Engineer: What is the target, and where does the binder sit?

Analyst: It is a YugN-like family protein from Cohnella, possibly a single domain of it. The binder, a nanobody, sits where an exposed strand runs beside a helix. All structures and outcomes here are computed, so statements about binding are predictions from modelled interfaces, not measurements.

Engineer: The target sequence is: MILENTGLQGLKSDLAHLDESGEKLGFIRWQWEYRRATYDLKLVDSASSNEYFLRINTRAVDGKLENPDAILEIEHVYIGRATFPHSLEYESPVPSAILDVANQRVQALKQLLS

The starting nanobody is: QVQLQESGGGLVQAGGSLRLSCAASAATPNIFDMGWYRQAPGKERAAAAAAFGPFDIPAADSVKGRFTISRDNAKNTVYLQMNSLKPEDTAVYYCAATVLSPGLKLYWGQGTQVTVSS

Structure prediction before any mutation:
Amino acid sequence: MILENTGLQGLKSDLAHLDESGEKLGFIRWQWEYRRATYDLKLVDSASSNEYFLRINTRAVDGKLENPDAILEIEHVYIGRATFPHSLEYESPVPSAILDVANQRVQALKQLLS
Amino acid sequence: QVQLQESGGGLVQAGGSLRLSCAASAATPNIFDMGWYRQAPGKERAAAAAAFGPFDIPAADSVKGRFTISRDNAKNTVYLQMNSLKPEDTAVYYCAATVLSPGLKLYWGQGTQVTVSS
């Protein structure tokens, strides 16, 4: 599902600051291109062992992702249930407790980037 | 791994008060947030208290002004003060904690029954 009204969409940060802020909150950066990366936070419910990912899509708007001074812009924020191997499934309900944790992390990241 | 130990549940008359406690095990160094959830029969487990650590979550309207969460970080313990209890508050109350690891892992206590009689 797309998380609307997070306040993250359109925010910009240099790569180094976004990596540092994301790491503090448990995000891991994934990159397949010169100019796009996702910041993924794995969320595990110990009762069900179900895994969810909070995914923040970013795009380099200045420079390239090999340069710590590159400027990234946050596009969309998603949450989905993990499927094999790196796919997300978006049609299953996300438990309210997992959504609460995800929203808290989004607000924490927003605060670190401001 | 986290072990959460809850106490303070029980039977109480409407209008009464209860205080729940939840202590996290001493072997859990990276507890990020703690909070309270409740589950009534046939319902989804939902937040009972307004706060997770330094980032408050808005209380549900049904408990606003009646339930107060507090935390003793030195003891890794969270408390839920429940006042002006109503029969609608009857549920199993669960302590929750998030632990920072690769990602976050949400842990649950075993739950404590709160029963509010009219």
């Amino acid at each position: 599902m797309i998380l609307e009204n997070t306040g993250l969409q359109g925010l910009k940060s240099d790569l180094a600051h976004l990596d540092e802020s994301g790491e503090k909150l448990g995000f891991i950066r994934w990159q397949w291109e010169y100019r796009r990366a996702t910041y993924d936070l794995k969320l595990v419910d110990s009762a069900s062992s179900n895994e969810y990912f909070l995914r923040i899509n970013t795009r380099a708007v200045d420079g390239k992702l090999e340069n710590p001074d590159a400027i990234l812009e946050i596009e969309h924020v998603y949450i989905g249930r993990a499927t094999f191997p790196h796919s997300l499934e978006y049609e299953s309900p996300v438990p309210s407790a997992i959504l609460d944790v995800a929203n808290q992390r989004v607000q924490a990241l927003k605060q670190l980037l401001s | 791994q986290v072990q959460l130990q809850e106490s303070g549940g029980g039977l109480v008359q409407a209008g009464g008060s209860l205080r729940l406690s939840c202590a996290a095990s001493a072997a859990t160094p990276n507890i990020f947030d703690m909070g309270w959830y409740r589950q009534a029969p046939g319902k989804e487990r939902a937040a009972a208290a307004a706060a997770f650590g330094p980032f408050d979550i808005p209380a549900a309207d049904s408990v606003k002004g009646r339930f107060t969460i507090s935390r003793d970080n030195a003891k890794n313990t969270v408390y839920l003060q429940m006042n002006s209890l109503k029969p609608e508050d009857t549920a199993v109350y669960y302590c929750a904690a998030t632990v920072l690891s690769p990602g976050l892992k949400l842990y649950w206590g075993q739950g404590t029954q709160v029963t509010v009689s009219s």

How do they meet?

Analyst: Numbering runs sequentially along each chain, without an antibody scheme. The binder's CDR3 pairs its backbone with target Lys42, Val44 and Ser46. Its CDR1, CDR2 and framework meet the target helix containing Ala97, Asp100, Gln104 and Arg105. This is the current lead, and each design builds on whichever lead stands at the time.

Engineer: What does Lys105Phe in CDR3 do?

Analyst: It is predicted to be severely damaging. Lys105 rests against target Val44 and Ser46, whereas the phenylalanine design has no reliable pose. This spot beside the strand may suit a side chain with a polar tip.

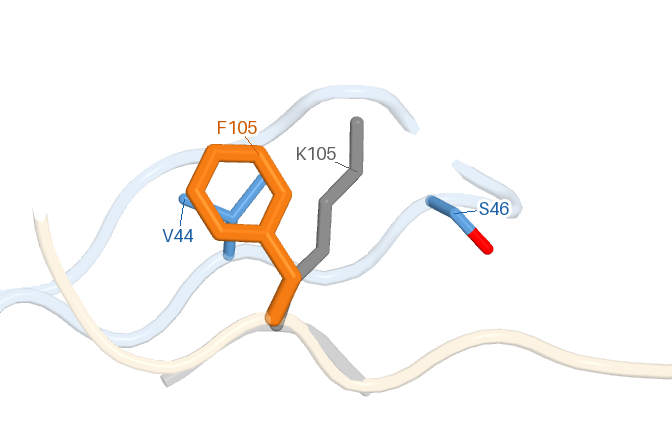
Lys105Phe beside target Val44 and Ser46, with the old side chain gray, the new one orange and target residues blue. Throughout, dashed lines are the polar contacts of just the one model drawn; the text goes by what most predictions agree on, which may be fewer bonds.

Engineer: And Ile57Tyr/Thr98Tyr?

Analyst: The prediction is again severely damaging. Ile57 in CDR2 has no lasting target contact, while Thr98 in CDR3 lies against target Val101. A bulky ring there might crowd the helix, but no dependable pose emerges, and either replacement could be responsible.

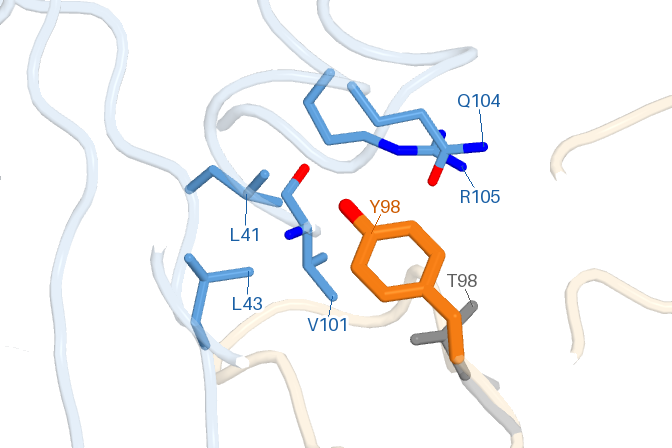
Thr98Tyr laid onto the earlier pose, near target Leu41, Leu43, Val101, Gln104 and Arg105.

Engineer: How does Pro102Gly/Lys105Tyr fare?

Analyst: This pair is predicted to be advantageous and becomes the current lead. Position 102 only grazes target Lys42 before and after. Tyr105 keeps the contact with target Val44 but loses Ser46, and binder Leu100 now meets target Gly26. Glycine may let the loop settle, and tyrosine offers a ring with a polar tip, but their contributions cannot be separated.

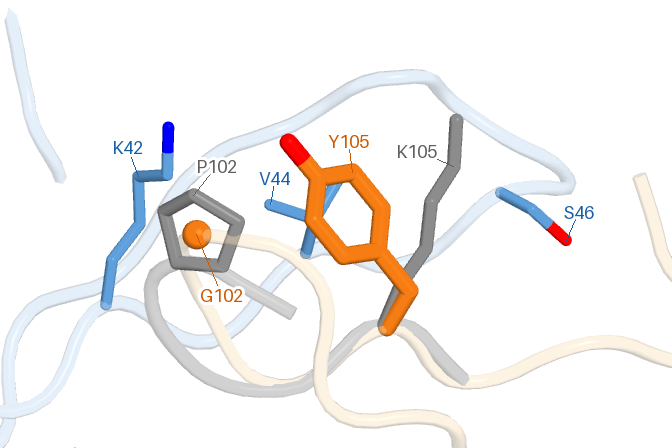
Lys105Tyr and Pro102Gly with target Lys42, Val44 and Ser46.

Engineer: What about Leu100Phe/Gly102Ala, both in CDR3?

Analyst: They are predicted to be damaging. Phe100 touches target Gly26 as leucine does, and Ala102 still just brushes target Lys42. The contacts do not explain the loss.

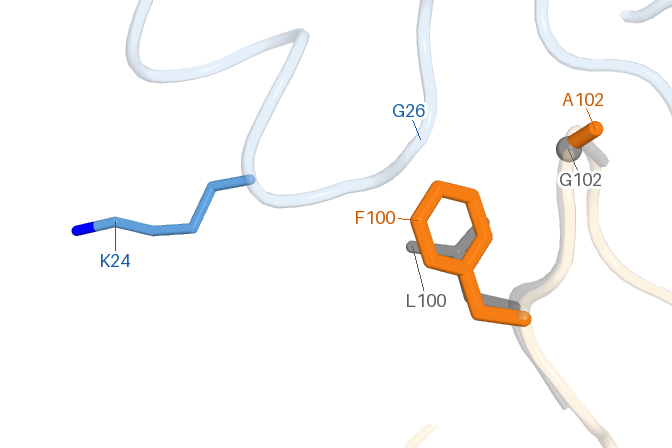
Leu100Phe and Gly102Ala near target Lys24 and Gly26.

Engineer: What happens with Phe32Tyr/Tyr107Asp?

Analyst: The pair is predicted to be tolerated, with no real gain, so the current lead stays. In CDR1, Tyr32 leans more fully on target Arg105, while Asp107 in CDR3 replaces packing on target Ser46 with a hydrogen bond. Binder Leu106 and Trp108 pick up target Ile98 and Ala47, respectively, but binder Asp33 loses its salt bridge to Arg105. These changes may cancel.

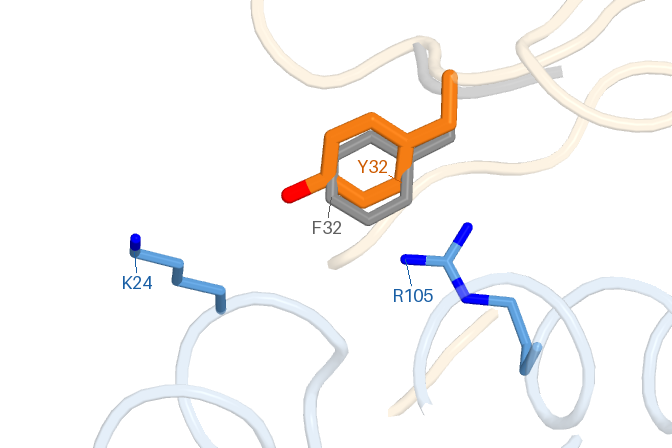
Phe32Tyr with target Lys24 and Arg105.

Engineer: And Leu104Asp/Tyr107Leu?

Analyst: That is predicted to be severely damaging, leaving no trustworthy pose. Leu104 in CDR3 nestles among target Leu41, Leu43, Val101 and Arg105, and Tyr107 rests on target Ser46. Burying a charge in that largely hydrophobic pocket is the likelier problem, though neither replacement is isolated.

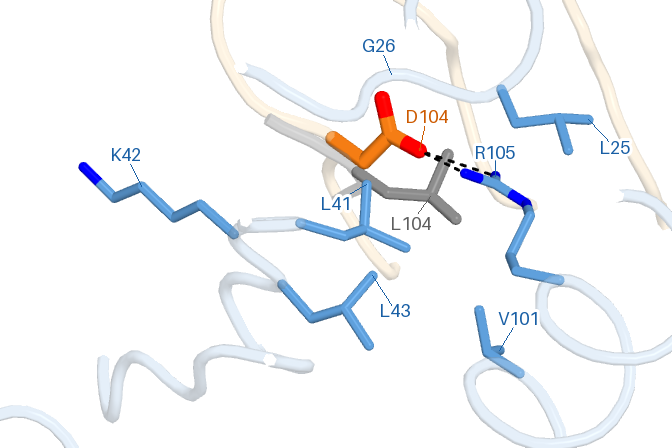
Leu104Asp among target Leu25, Gly26, Leu41, Lys42, Leu43, Val101 and Arg105.

Engineer: What comes of Asp56Tyr/Pro58Phe in CDR2?

Analyst: It is predicted to be advantageous, and both replacements enter the current lead. Neither original residue holds a steady target contact. Tyr56 now lies against target Gln104, while Phe58 remains out of contact. The added surface against the helix plausibly helps, although position 58 could matter through loop shape.

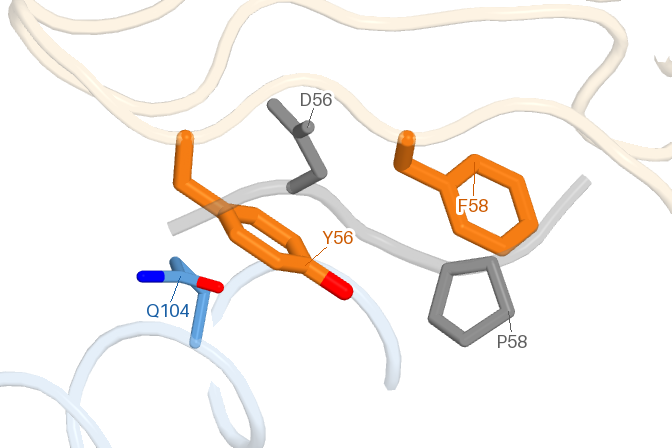
Asp56Tyr and Pro58Phe with target Gln104.

Engineer: How about Tyr56Thr/Tyr105Lys?

Analyst: The predicted effect is damaging. The shorter Thr56 hardly reaches target Gln104. In the current lead, Tyr105 both touches target Val44 and hydrogen-bonds to target Lys42. Lysine keeps Val44 and regains Ser46 but loses that bond. Either loss could account for the result.

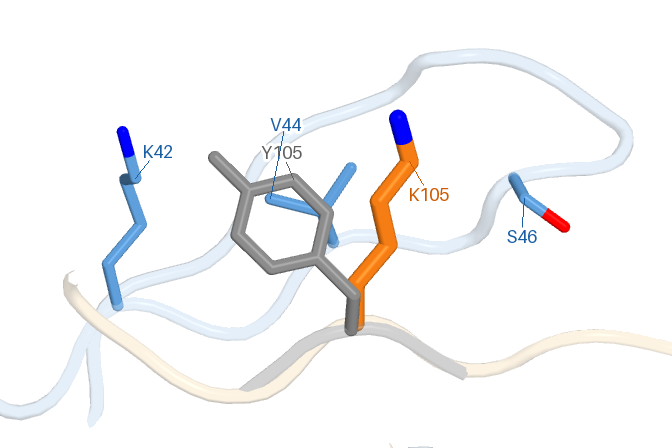
Tyr105Lys beside target Lys42, Val44 and Ser46.

Engineer: What does Asp33Tyr/Leu104Ile do?

Analyst: It is predicted to be tolerated, leaving the current lead in place. Tyr33 trades the salt bridge with target Arg105 for contact with target Val101. Ile104 fills the same pocket as leucine and keeps the backbone hydrogen bonds to target Lys42 and Val44. The pocket appears to accept another branched hydrophobic side chain.

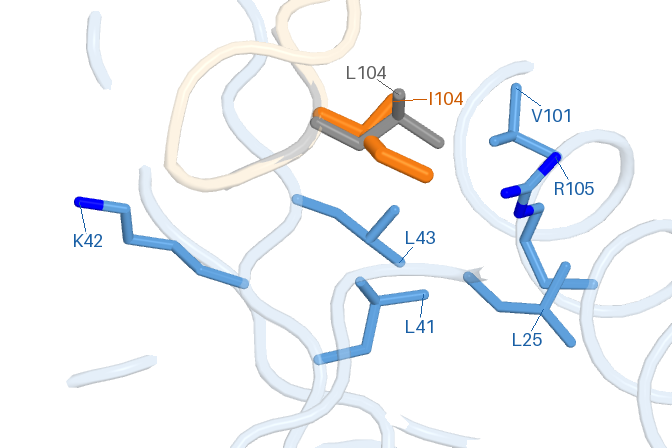
Leu104Ile among target Leu25, Leu41, Lys42, Leu43, Val101 and Arg105.

Engineer: And Phe52His alone, in CDR2?

Analyst: This is predicted to be damaging. Phe52 lies across target Asp100 and Gln104, whereas histidine retains only Gln104. The smaller, more polar ring probably covers the helix less well.

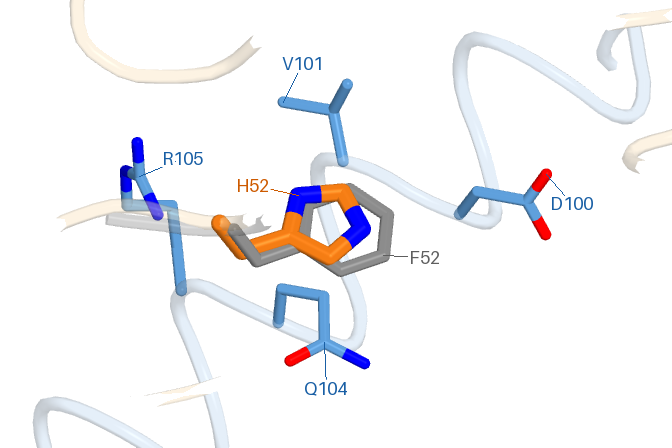
Phe52His facing target Asp100, Val101, Gln104 and Arg105.

Engineer: What about Phe32Tyr/Asp33Glu?

Analyst: Together they are predicted to be damaging. Tyr32 adds hydrogen bonds to target Gln104 and Arg105, but Glu33 loses the Arg105 salt bridge and merely skims target Val101. Keeping a charge does not guarantee its geometry, and extra hydrogen bonds do not guarantee a better design.

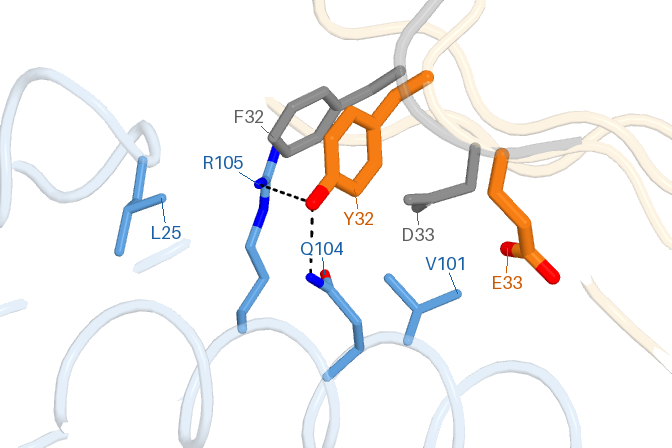
Phe32Tyr and Asp33Glu near target Leu25, Val101, Gln104 and Arg105.

Engineer: How does Asp33Ala/Tyr105Pro turn out?

Analyst: It is predicted to be severely damaging, with no credible pose. Alanine cannot form the salt bridge to target Arg105, and proline lacks the ring and hydroxyl that meet target Val44 and Lys42. Proline may also distort the binder's backbone between Leu104 and Leu106, which both pair with the target strand.

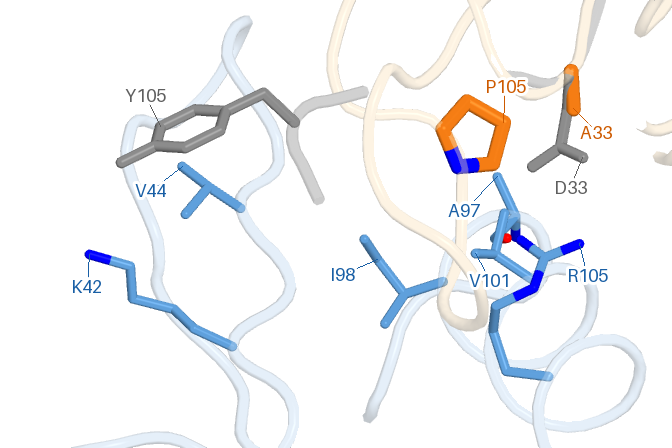
Tyr105Pro and Asp33Ala laid onto the earlier pose, with target Lys42, Val44, Ala97, Ile98, Val101 and Arg105.

Engineer: And Phe32Lys/Asp33Ala?

Analyst: That combination is predicted to be tolerated but is not carried forward. Lys32 has only glancing contact with target Arg105, where phenylalanine rests against it, and Ala33 has no steady contact. The salt bridge is dispensable in this setting, which points to proline as the main problem in the previous design.

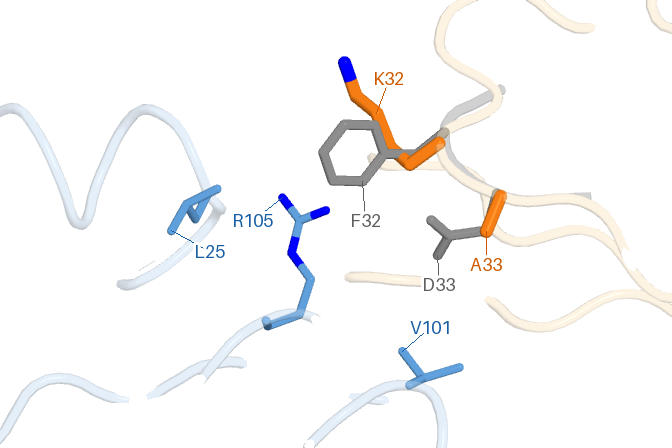
Phe32Lys and Asp33Ala near target Leu25, Val101 and Arg105.

Engineer: What is the effect of Phe52Leu/Leu106Gln?

Analyst: Severely damaging, in the prediction. Phe52 covers target Asp100 and Gln104, while Leu106 in CDR3 sits on target Ala97 and makes backbone hydrogen bonds to target Val44 and Ser46. The new design has no reliable pose. Losing the ring, making a hydrophobic contact polar, or both could be the cause.

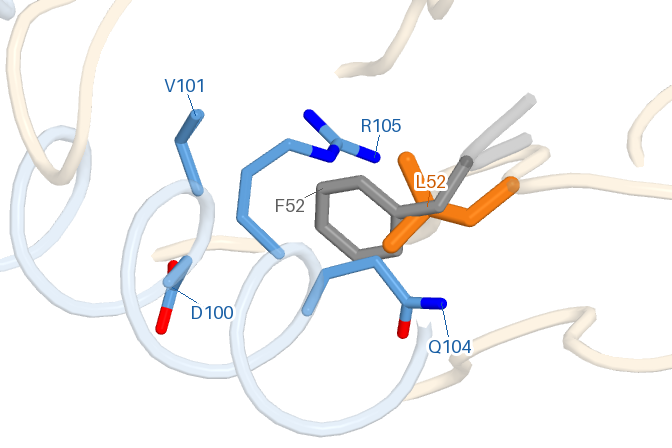
Phe52Leu laid onto the earlier pose, facing target Asp100, Val101, Gln104 and Arg105.

Engineer: What about Gly102His?

Analyst: It is predicted to be tolerated, and the current lead is unchanged. Glycine scarcely meets target Lys42, while histidine gains a hydrogen bond to it involving the backbone. The side chain seems to add little.

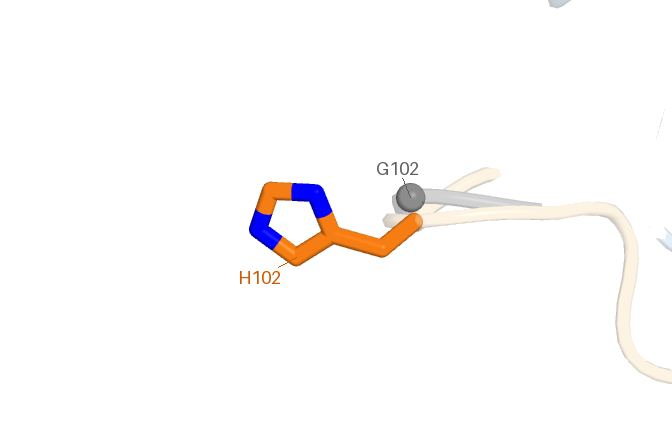
Gly102His, with no target residue close enough to be drawn.

Engineer: And Phe32Gln?

Analyst: This replacement is predicted to be advantageous and joins the current lead. Phenylalanine rests on target Arg105, yet glutamine only grazes it, so the contacts do not explain the gain. A neutral polar side chain may simply suit this edge of the interface.

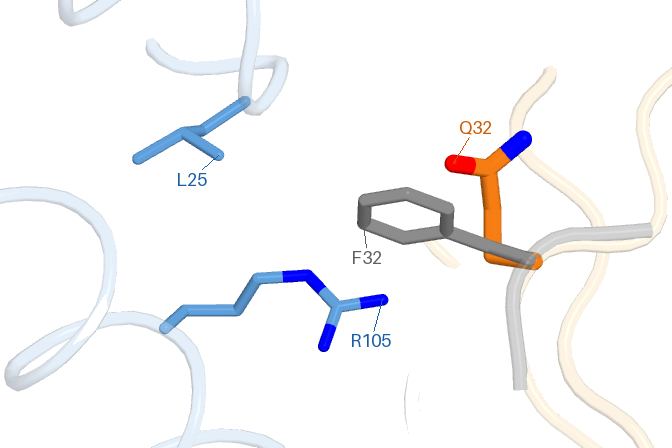
Phe32Gln near target Leu25 and Arg105.

Engineer: How does Asp33His fare?

Analyst: On its own it is predicted to be damaging. Histidine gives up the salt bridge to target Arg105 and hardly touches target Val101. Binder Gln32 moves against Arg105, but binder Phe52 loses its contact with Val101. Since other designs tolerate losing the bridge, that disturbance may also matter.

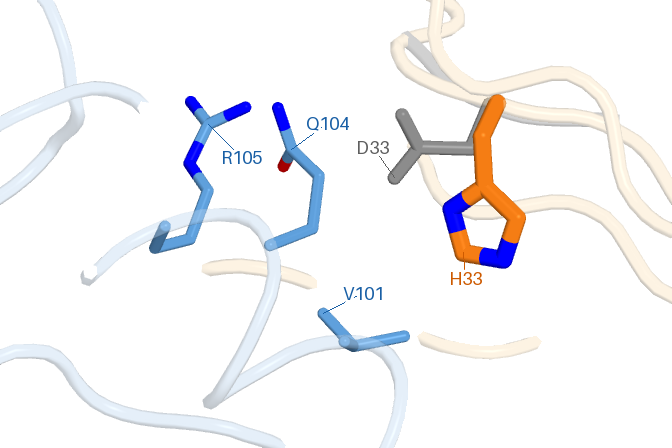
Asp33His with target Val101, Gln104 and Arg105.

Engineer: What happens with Asp33Ser/Leu104Glu?

Analyst: The pair is predicted to be severely damaging, and no dependable pose remains. Serine cannot keep the salt bridge to target Arg105, and glutamate puts a charge where leucine meets target Leu41 and Leu43. The parallel with Leu104Asp makes the pocket the stronger suspect.

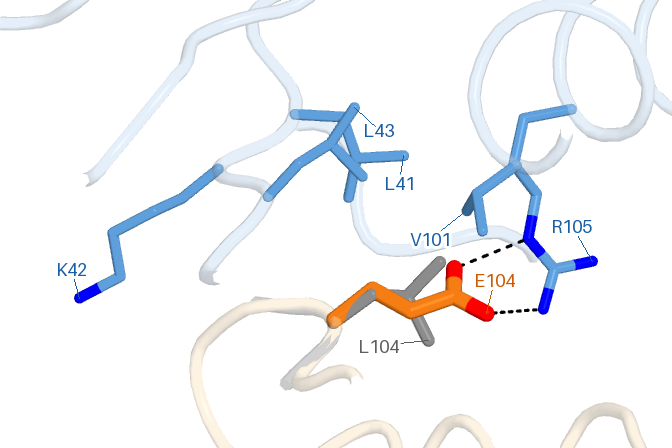
Leu104Glu among target Leu41, Lys42, Leu43, Val101 and Arg105.

Engineer: And Leu100Phe/Leu104Gly?

Analyst: This is also predicted to be severely damaging. Gly104 keeps the backbone hydrogen bonds to target Lys42 and Val44 but has no side chain for the pocket. The pose shifts, and position 100, formerly just brushing target Leu25 and Gly26, now meets target Leu41 and Arg105. Backbone pairing and a nearby ring apparently cannot substitute for the leucine.

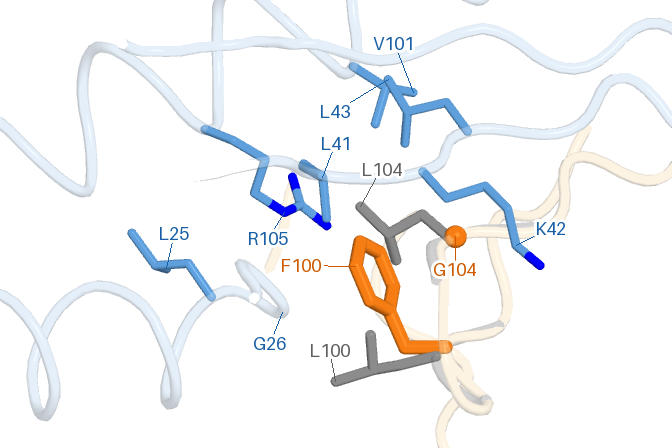
Leu104Gly and Leu100Phe with target Leu25, Gly26, Leu41, Lys42, Leu43, Val101 and Arg105.

Engineer: Which design is best overall?

Analyst: The one carrying Phe32Gln/Asp56Tyr/Pro58Phe/Pro102Gly/Lys105Tyr. Its interface is confidently modelled, and the set is predicted to be strongly advantageous over the start.

Its sequence is: QVQLQESGGGLVQAGGSLRLSCAASAATPNIQDMGWYRQAPGKERAAAAAAFGPFYIFAADSVKGRFTISRDNAKNTVYLQMNSLKPEDTAVYYCAATVLSGGLYLYWGQGTQVTVSS

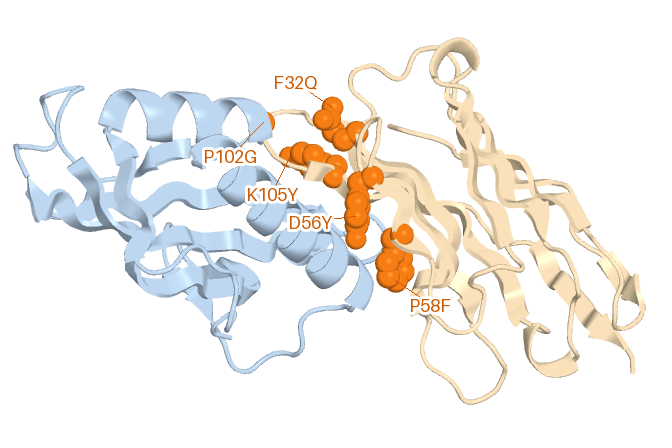
The final complex, with the target pale blue, the binder pale orange and side chains that differ from the start as orange spheres.

Engineer: What does this target want from a binder?

Analyst: The predictions favor a CDR3 whose backbone pairs with target Lys42, Val44 and Ser46 through binder positions 104 and 106. Position 104 suits leucine or isoleucine, filling the pocket by target Leu41, Leu43 and Arg105. Tyr105 reaches target Lys42 and Val44, and Leu106 covers target Ala97 and Ile98.

Along the target helix, they favor phenylalanine at binder position 52, glutamine at 32, and Tyr56 introduced together with Phe58. Binder Asp33 pairs with target Arg105 and is worth keeping, though some combinations manage without it. Framework Tyr37 and Trp108 hydrogen-bond to target Asp100 and Asp45, respectively, but no design varies them.

The predictions disfavor histidine at binder position 33 or 52 and phenylalanine at 105. On the evidence of paired replacements, they also argue against proline at 105 and an acidic residue or glycine at 104.